The target is a TIGR00725 family protein from Alphaproteobacteria. Its binding site is largely helical, comprising one stretch from E137 to K145 and another from Y157 to F169, with neighbouring loops.

Target sequence: MTNAKFYNAGDAIYGPRGRLDPWNWCWQDAGLPEGAVELTAREVLAYLSRSGARQIPVGVIGPREAGKDKLQMAEQVGSAIGGLGLTMICGGRTGVMAAAAKGCRASGGLTVGMLPGHDWREANEDIMLPIATGLSEARNMIIAKSSAVLIAIGGSYGTLSEIAYGLHFSKPVIVLGDAPDVAGTERAANVEEAIESMASHLLTN

Starting binder, a 69-residue minibinder: QNELVKGVVKYIADMGRKPGHNKEEFITQATALLVAFYALGDDELVQFVLDSLDPESRAEAERRFRAQV

Backbone model:
Amino acid sequence: MTNAKFYNAGDAIYGPRGRLDPWNWCWQDAGLPEGAVELTAREVLAYLSRSGARQIPVGVIGPREAGKDKLQMAEQVGSAIGGLGLTMICGGRTGVMAAAAKGCRASGGLTVGMLPGHDWREANEDIMLPIATGLSEARNMIIAKSSAVLIAIGGSYGTLSEIAYGLHFSKPVIVLGDAPDVAGTERAANVEEAIESMASHLLTN
Amino acid sequence: QNELVKGVVKYIADMGRKPGHNKEEFITQATALLVAFYALGDDELVQFVLDSLDPESRAEAERRFRAQV
């Protein structure tokens, strides 16, 4: 549902609030240049990936154990994030986290893992940048705080806790699959809809 | 807002009262919520988590939380 229009003119992106600063991900007053070419939100993100925008993380959260359908959904979400040149952050362990990291890495994206223990080697094999915290499950707060948008796949206690942190920090939380529809979250019917919503949130703030 | 966060906390607590839930995972996450909200300085949410737990779960989560802070 956002009908915001975006444009490319020269080496810059324009939208309703002016010209995008791709390093701070904020809008600066500027008029729309003549001859600008309209882009979708996804096309803007793809353009930014080639023009040196700062890497901002998208959080993918979900259970450590998940059925085949949920894992496939997670891999598709990860693939879309990586394909748009975005950085993915997760807890670095198994299940949804591992499937999303696999998809993201395979699409050329950077995968960051915020691990609960003291040994970065505990990260799943598709985490490119493992960060040991020693904070156990409380490290999920850092994932939520660092993320520009959170995508939740599934309804484990860990997933719900991360939703709570996201809401605490006023982050957009997109829920997919059998993740619960708790107040303050945004339901996506499928991966395509989740990614469209993610793109919109990244560009309207 | 804290009200949205409290809604999620209540949802988590309600799941922990259902038969067949993973008790160790539940206590682990409840403890983590206490640690995180304490680290953020949000005493209201710390107390809300404690008040949302059944007495057995509260006793165990609080014990683990105190050992970490």

All structures and binding outcomes here are computed, and none comes from an assay.

Binder helix 1 lies along target L160, A164, L167 and the loop around V182, while helix 2 crosses E137, M141 and Y165. Both meet target Y157. Below, residues numbered above 100 are the target's, and the rest are the binder's unless stated otherwise. Each variant is compared with the parent, the best design so far.

## Variant 1

Once V5S + Y11W + V35W + F37I is introduced, the binder is predicted to bind far more weakly. The original residues touch L167, L160, A138 and Y165, respectively, among others. The variant has no reliable pose, so the harm cannot be divided among the added tryptophans and the two smaller side chains.

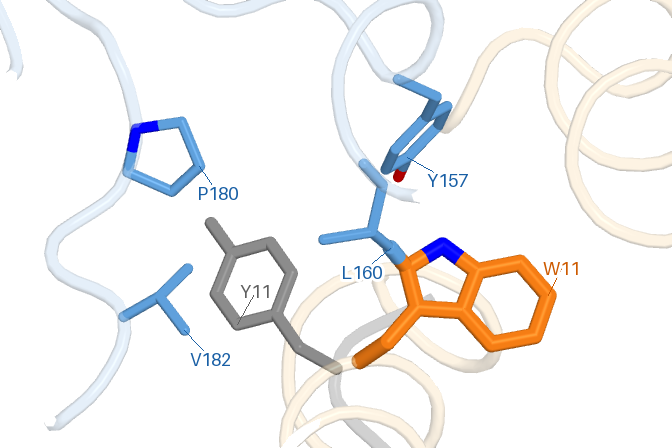
Y11W near target Y157, L160, P180 and V182, with the old side chain gray, the new one orange and target residues blue. In every panel, a dashed line is a polar contact in that particular model; the text follows the consensus of the predictions, so the two can differ.

## Variant 2

Q29E + L33F probably makes no real difference to predicted affinity. In helix 2, E29 keeps the hydrogen bond to S161 but trades the one to E137 for a close approach of like charges. F33 extends its packing to A164. A cost and a benefit may cancel.

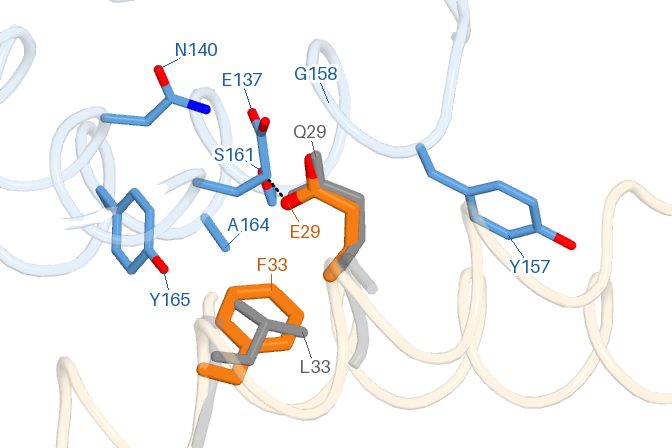
Q29E + L33F with target E137, Y157, S161, A164 and Y165.

## Variant 3

The L33A variant is predicted to be a worse binder than the parent. Leucine rests against S161 and Y165, whereas alanine only grazes Y165, and the backbone hydrogen bond from A32 to Y165 disappears. Position 33 evidently needs enough bulk to fill this space.

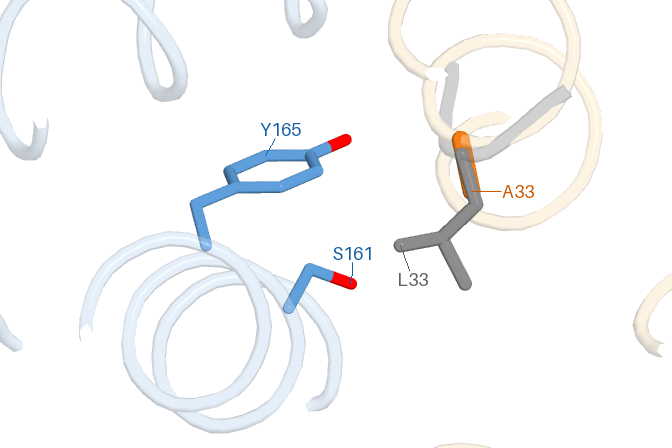
L33A with target S161 and Y165.

## Variant 4

With M15G + N22Q + E25R + F26H, the modelled binder is much weaker than the parent. M15, E25 and F26 surround Y157, and loop residue N22 brushes it. No dependable pose emerges. Stripping nonpolar surface from around this tyrosine is a plausible cause.

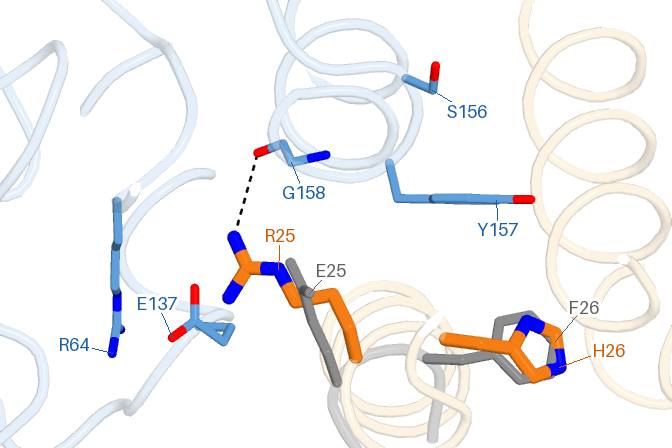
E25R + F26H near target R64, E137 and Y157.

## Variant 5

The change V5Y + V8F greatly loosens the predicted hold on the target. In helix 1, V5 lies against L167 and H168, and V8 against A164 and V182. The variant cannot be placed confidently, perhaps because aromatic rings do not fit where the valines sat.

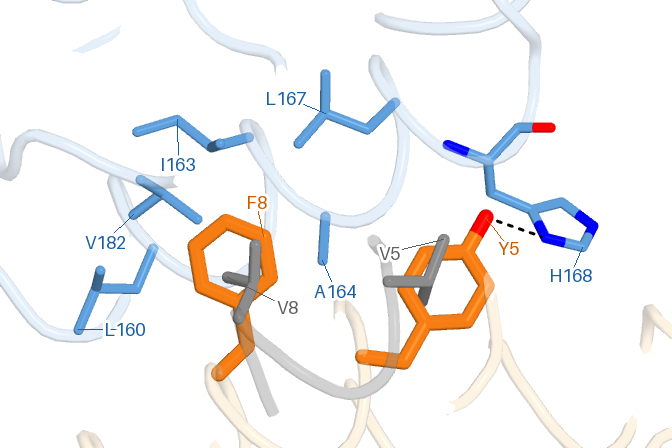
V5Y + V8F near target L160, A164, L167 and H168.

## Variant 6

The binder with A32G + D42N is expected to bind more avidly than the parent. G32 gives up packing on E137 and A138 but retains its backbone hydrogen bond to Y165, and L33 gains one too. Removing the methyl group may let helix 2 settle closer. Loop residue N42 meanwhile rests against H168, where aspartate made a hydrogen bond. Either edit could be responsible, and both are carried forward.

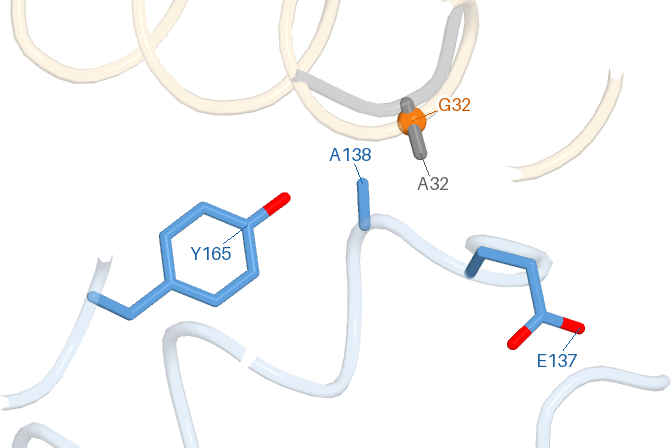
A32G with target E137, A138 and Y165.

## Variant 7

Once L4M + I12L + F26Y + F37L is introduced, predicted binding becomes far weaker. L12 and Y26 keep their predecessors' partners, but M4 shifts from A183 and G184 to L167, and L37 loses Y165, only skimming H168. Those lost contacts are the visible suspects.

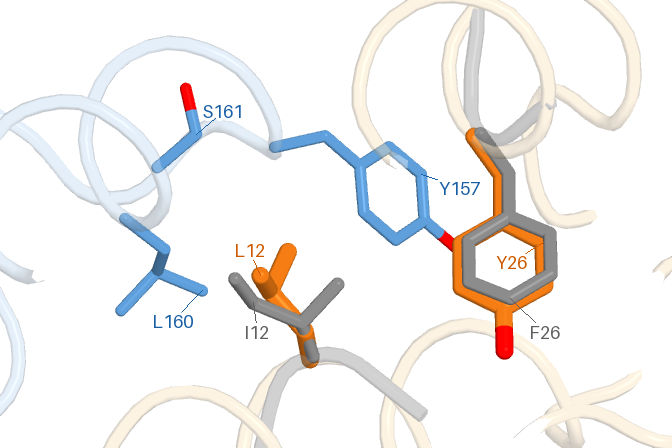
I12L + F26Y with target Y157, L160 and S161.

## Variant 8

Y11M + Q29H + L33M + Q68M probably brings a gain in predicted affinity. The flexible methionines at 11 and 33 preserve the old contacts, and M68, in helix 4, newly reaches L135. H29 still bonds to S161 and swaps the hydrogen bond to E137 for one to the G158 backbone. Elsewhere, I12 gains S161, while V8 loses V182 and M15 loses L160. No edit can be credited alone, and all four enter the parent.

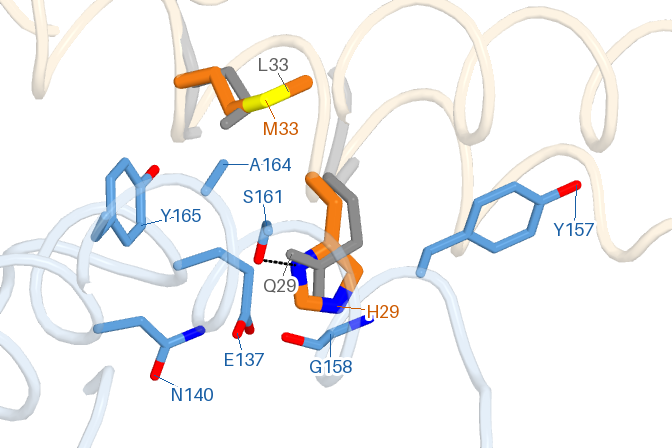
Q29H + L33M with target E137, Y157, G158, S161 and Y165.

## Variant 9

The E25V + F37V variant is predicted to be a far worse binder than the parent, and has no convincing pose. E25 lies against Y157, and F37 against Y165 and H168. Valine is shorter than either and less favourable in a helix, so both reach and helix stability may suffer.

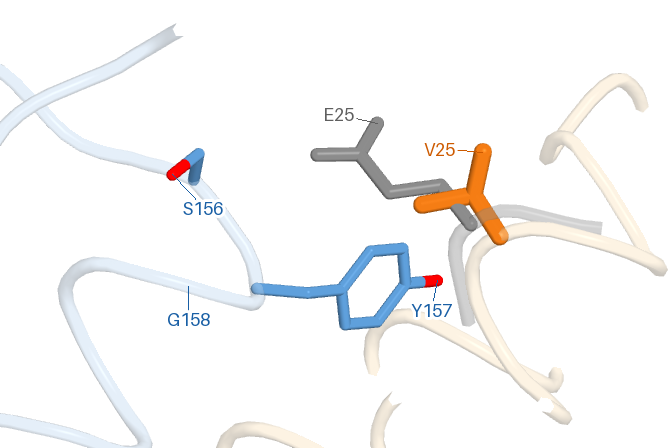
E25V near target S156, Y157 and G158.

## Variant 10

With Y38H, the modelled binder is comparable to the parent. Neither side chain at this helix 2 position touches the target consistently, which likely explains the indifference. The parent keeps Y38.

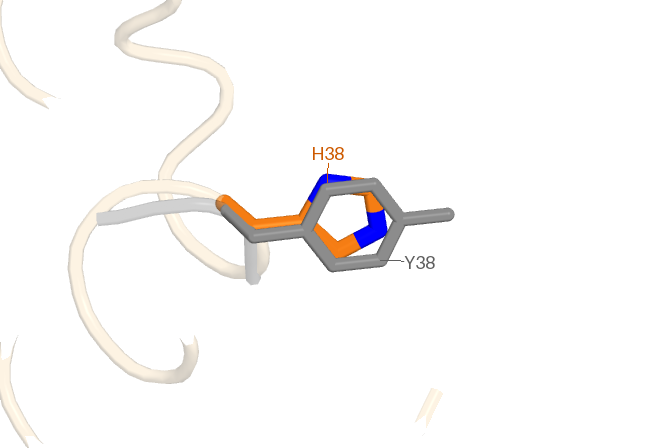
Y38H, with no target residue close enough to be drawn.

## Variant 11

The change L4E + M33F + L40H + L45R makes the predicted hold much looser. E4 loses G184 and H40 loses M141, while hydrogen bonds from H21 to Y157 and H29 to G158 vanish. F33 reaches A164 and R45 bonds to H168, without making up the deficit. Since variant 2 tolerates F33, the polar replacements for leucine are likelier causes.

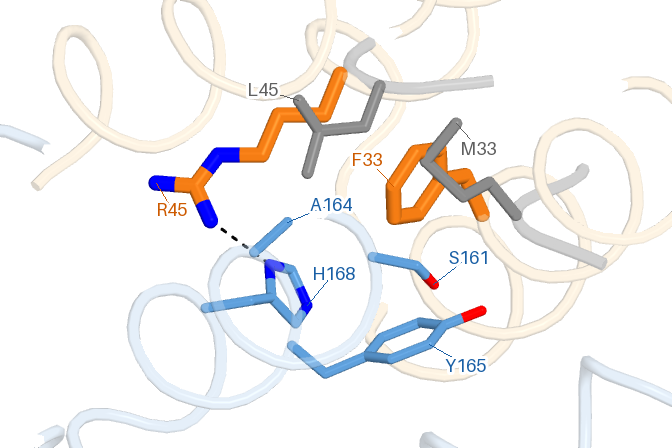
M33F + L45R with target S161, A164, Y165 and H168.

## Variant 12

The binder with F26L is expected to bind more avidly than the parent. Both side chains sit against Y157, and H29 loses its hydrogen bond to G158, so the contacts do not explain the gain. Leucine may simply fit better beside the ring. F26L is carried forward.

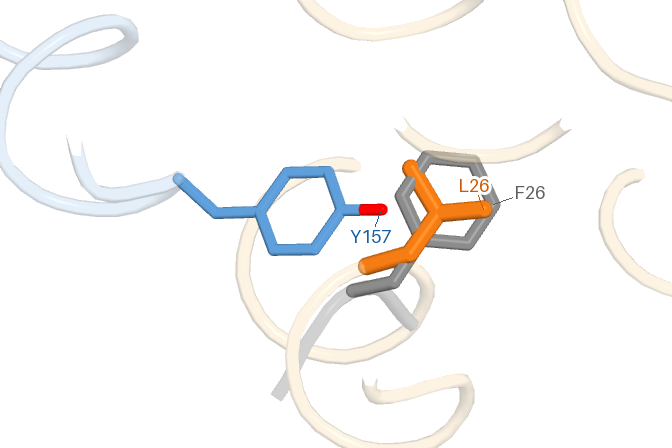
F26L with target Y157.

## Variant 13

Once N22D + T28A is introduced, predicted binding is neither tighter nor weaker. Position 22 still only brushes Y157, and A28 touches E137 as threonine did. E25 gains a salt bridge to the target's R64, with no evident net benefit. The parent stands.

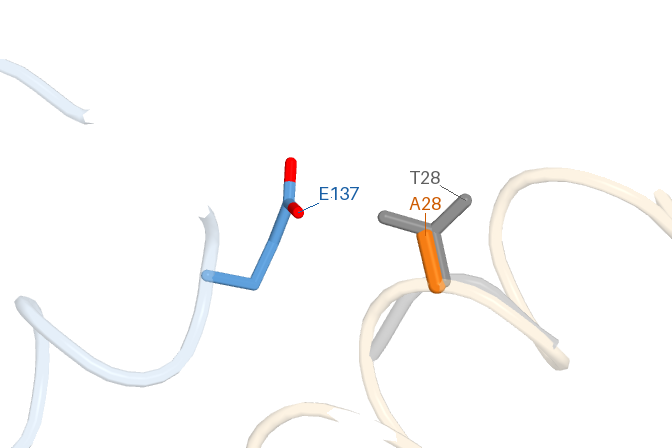
T28A with target E137.

## Variant 14

V8L probably causes a large loss in predicted affinity. Valine contacts L160 and A164, and leucine adds I163 and V182. M15 regains L160, but L4 loses G184. More contact need not mean a better fit: the larger side chain may wedge helix 1 out of position, as F8 might in variant 5.

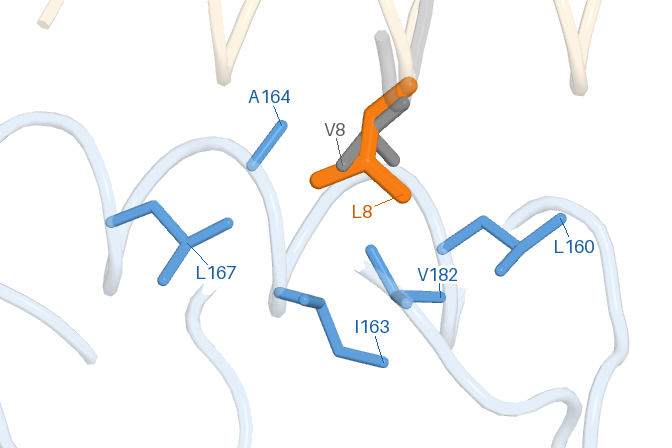
V8L with target L160, I163, A164, L167 and V182.

## Variant 15

The I12L + M33Q + L40E + L45Q variant is predicted to be a far worse binder than the parent. L12 keeps the same partners, but Q33 leaves S161 and Q45 makes no lasting contact. E40 forms a salt bridge to K145 while abandoning M141 and H168. An exposed ion pair may be poor payment for lost hydrophobic packing.

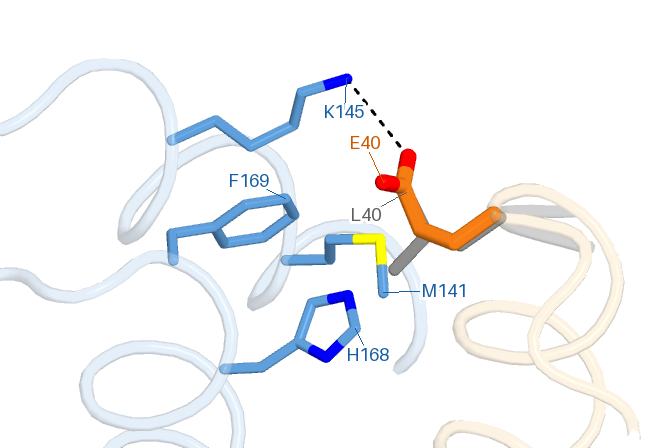
L40E with target M141, K145, H168 and F169.

## Variant 16

With L26K + A36P + F37K + N42Q, the modelled binder is much weaker than the parent and has no reliable pose. L26 covers Y157, A36 and F37 flank Y165, and N42 grazes H168. Lysines would put charge into nonpolar contacts, and proline probably distorts helix 2.

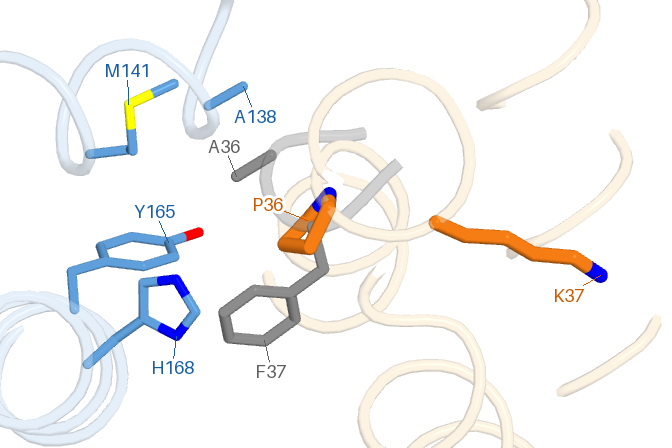
A36P + F37K, laid onto the earlier design's pose, near target A138, M141, Y165 and H168.

## Variant 17

The change M11H + I12S + M15F + H29W greatly loosens the predicted hold. H11 keeps its partners, but S12 retains only L160, and W29 leaves E137 and G158, touching Y157 and S161. Hydrogen bonds from M15 and H21 to Y157, and from M33 to Y165, all disappear. This suggests disruption around both tyrosines.

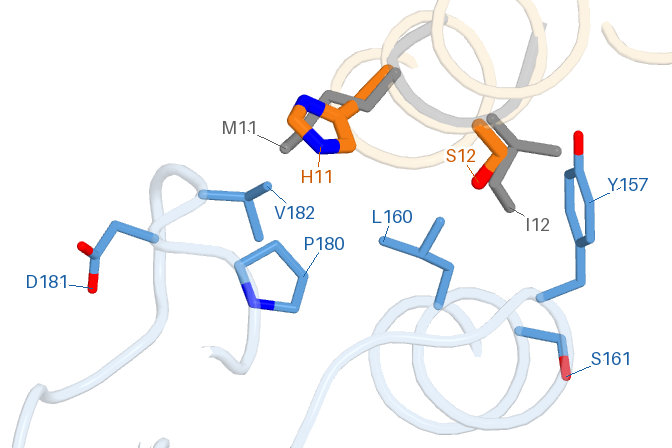
M11H + I12S with target Y157, L160, S161, P180 and V182.

## What the target favors

The best design is variant 12, which carries Y11M + F26L + Q29H + A32G + L33M + D42N + Q68M. It has a confidently modelled interface and is predicted to bind far better than the start.

Final sequence: QNELVKGVVKMIADMGRKPGHNKEELITHATGMLVAFYALGNDELVQFVLDSLDPESRAEAERRFRAMV

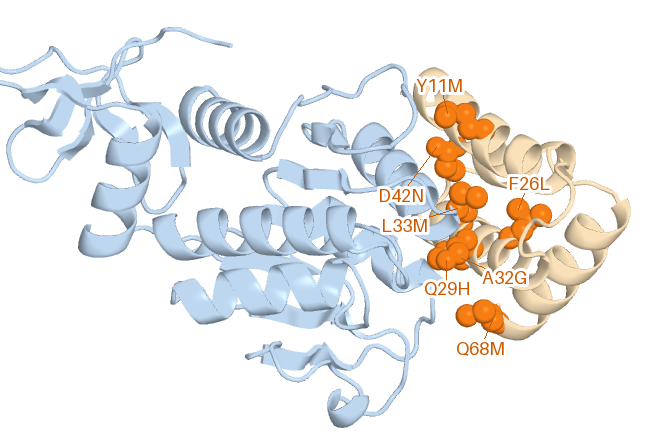
The final complex, with the target pale blue, the binder pale orange and side chains that differ from the start as orange spheres.

The predictions favor a close, mostly nonpolar fit around target Y157 and Y165. Y157 is enclosed by binder I12, M15, E25, L26 and H29, with hydrogen bonds from H21 and the backbone at 15 and 16. Leucine is preferred to phenylalanine at 26. Y165 is served by a small residue at 32, a substantial hydrophobic one at 33, and A36 and F37. Along helix 1, the models favor compact valine at 8, with nonpolar residues at 4, 5 and 11, while L40 covers M141 and F169. Positions 22, 28 and 38 appear tolerant.

The clearest things to avoid are enlarging V8 and shrinking position 33 to alanine. Replacing F37 or I12, or making L40 polar, always accompanies large predicted losses, though only alongside other edits. Extra contacts and salt bridges are no guarantee of better predicted binding.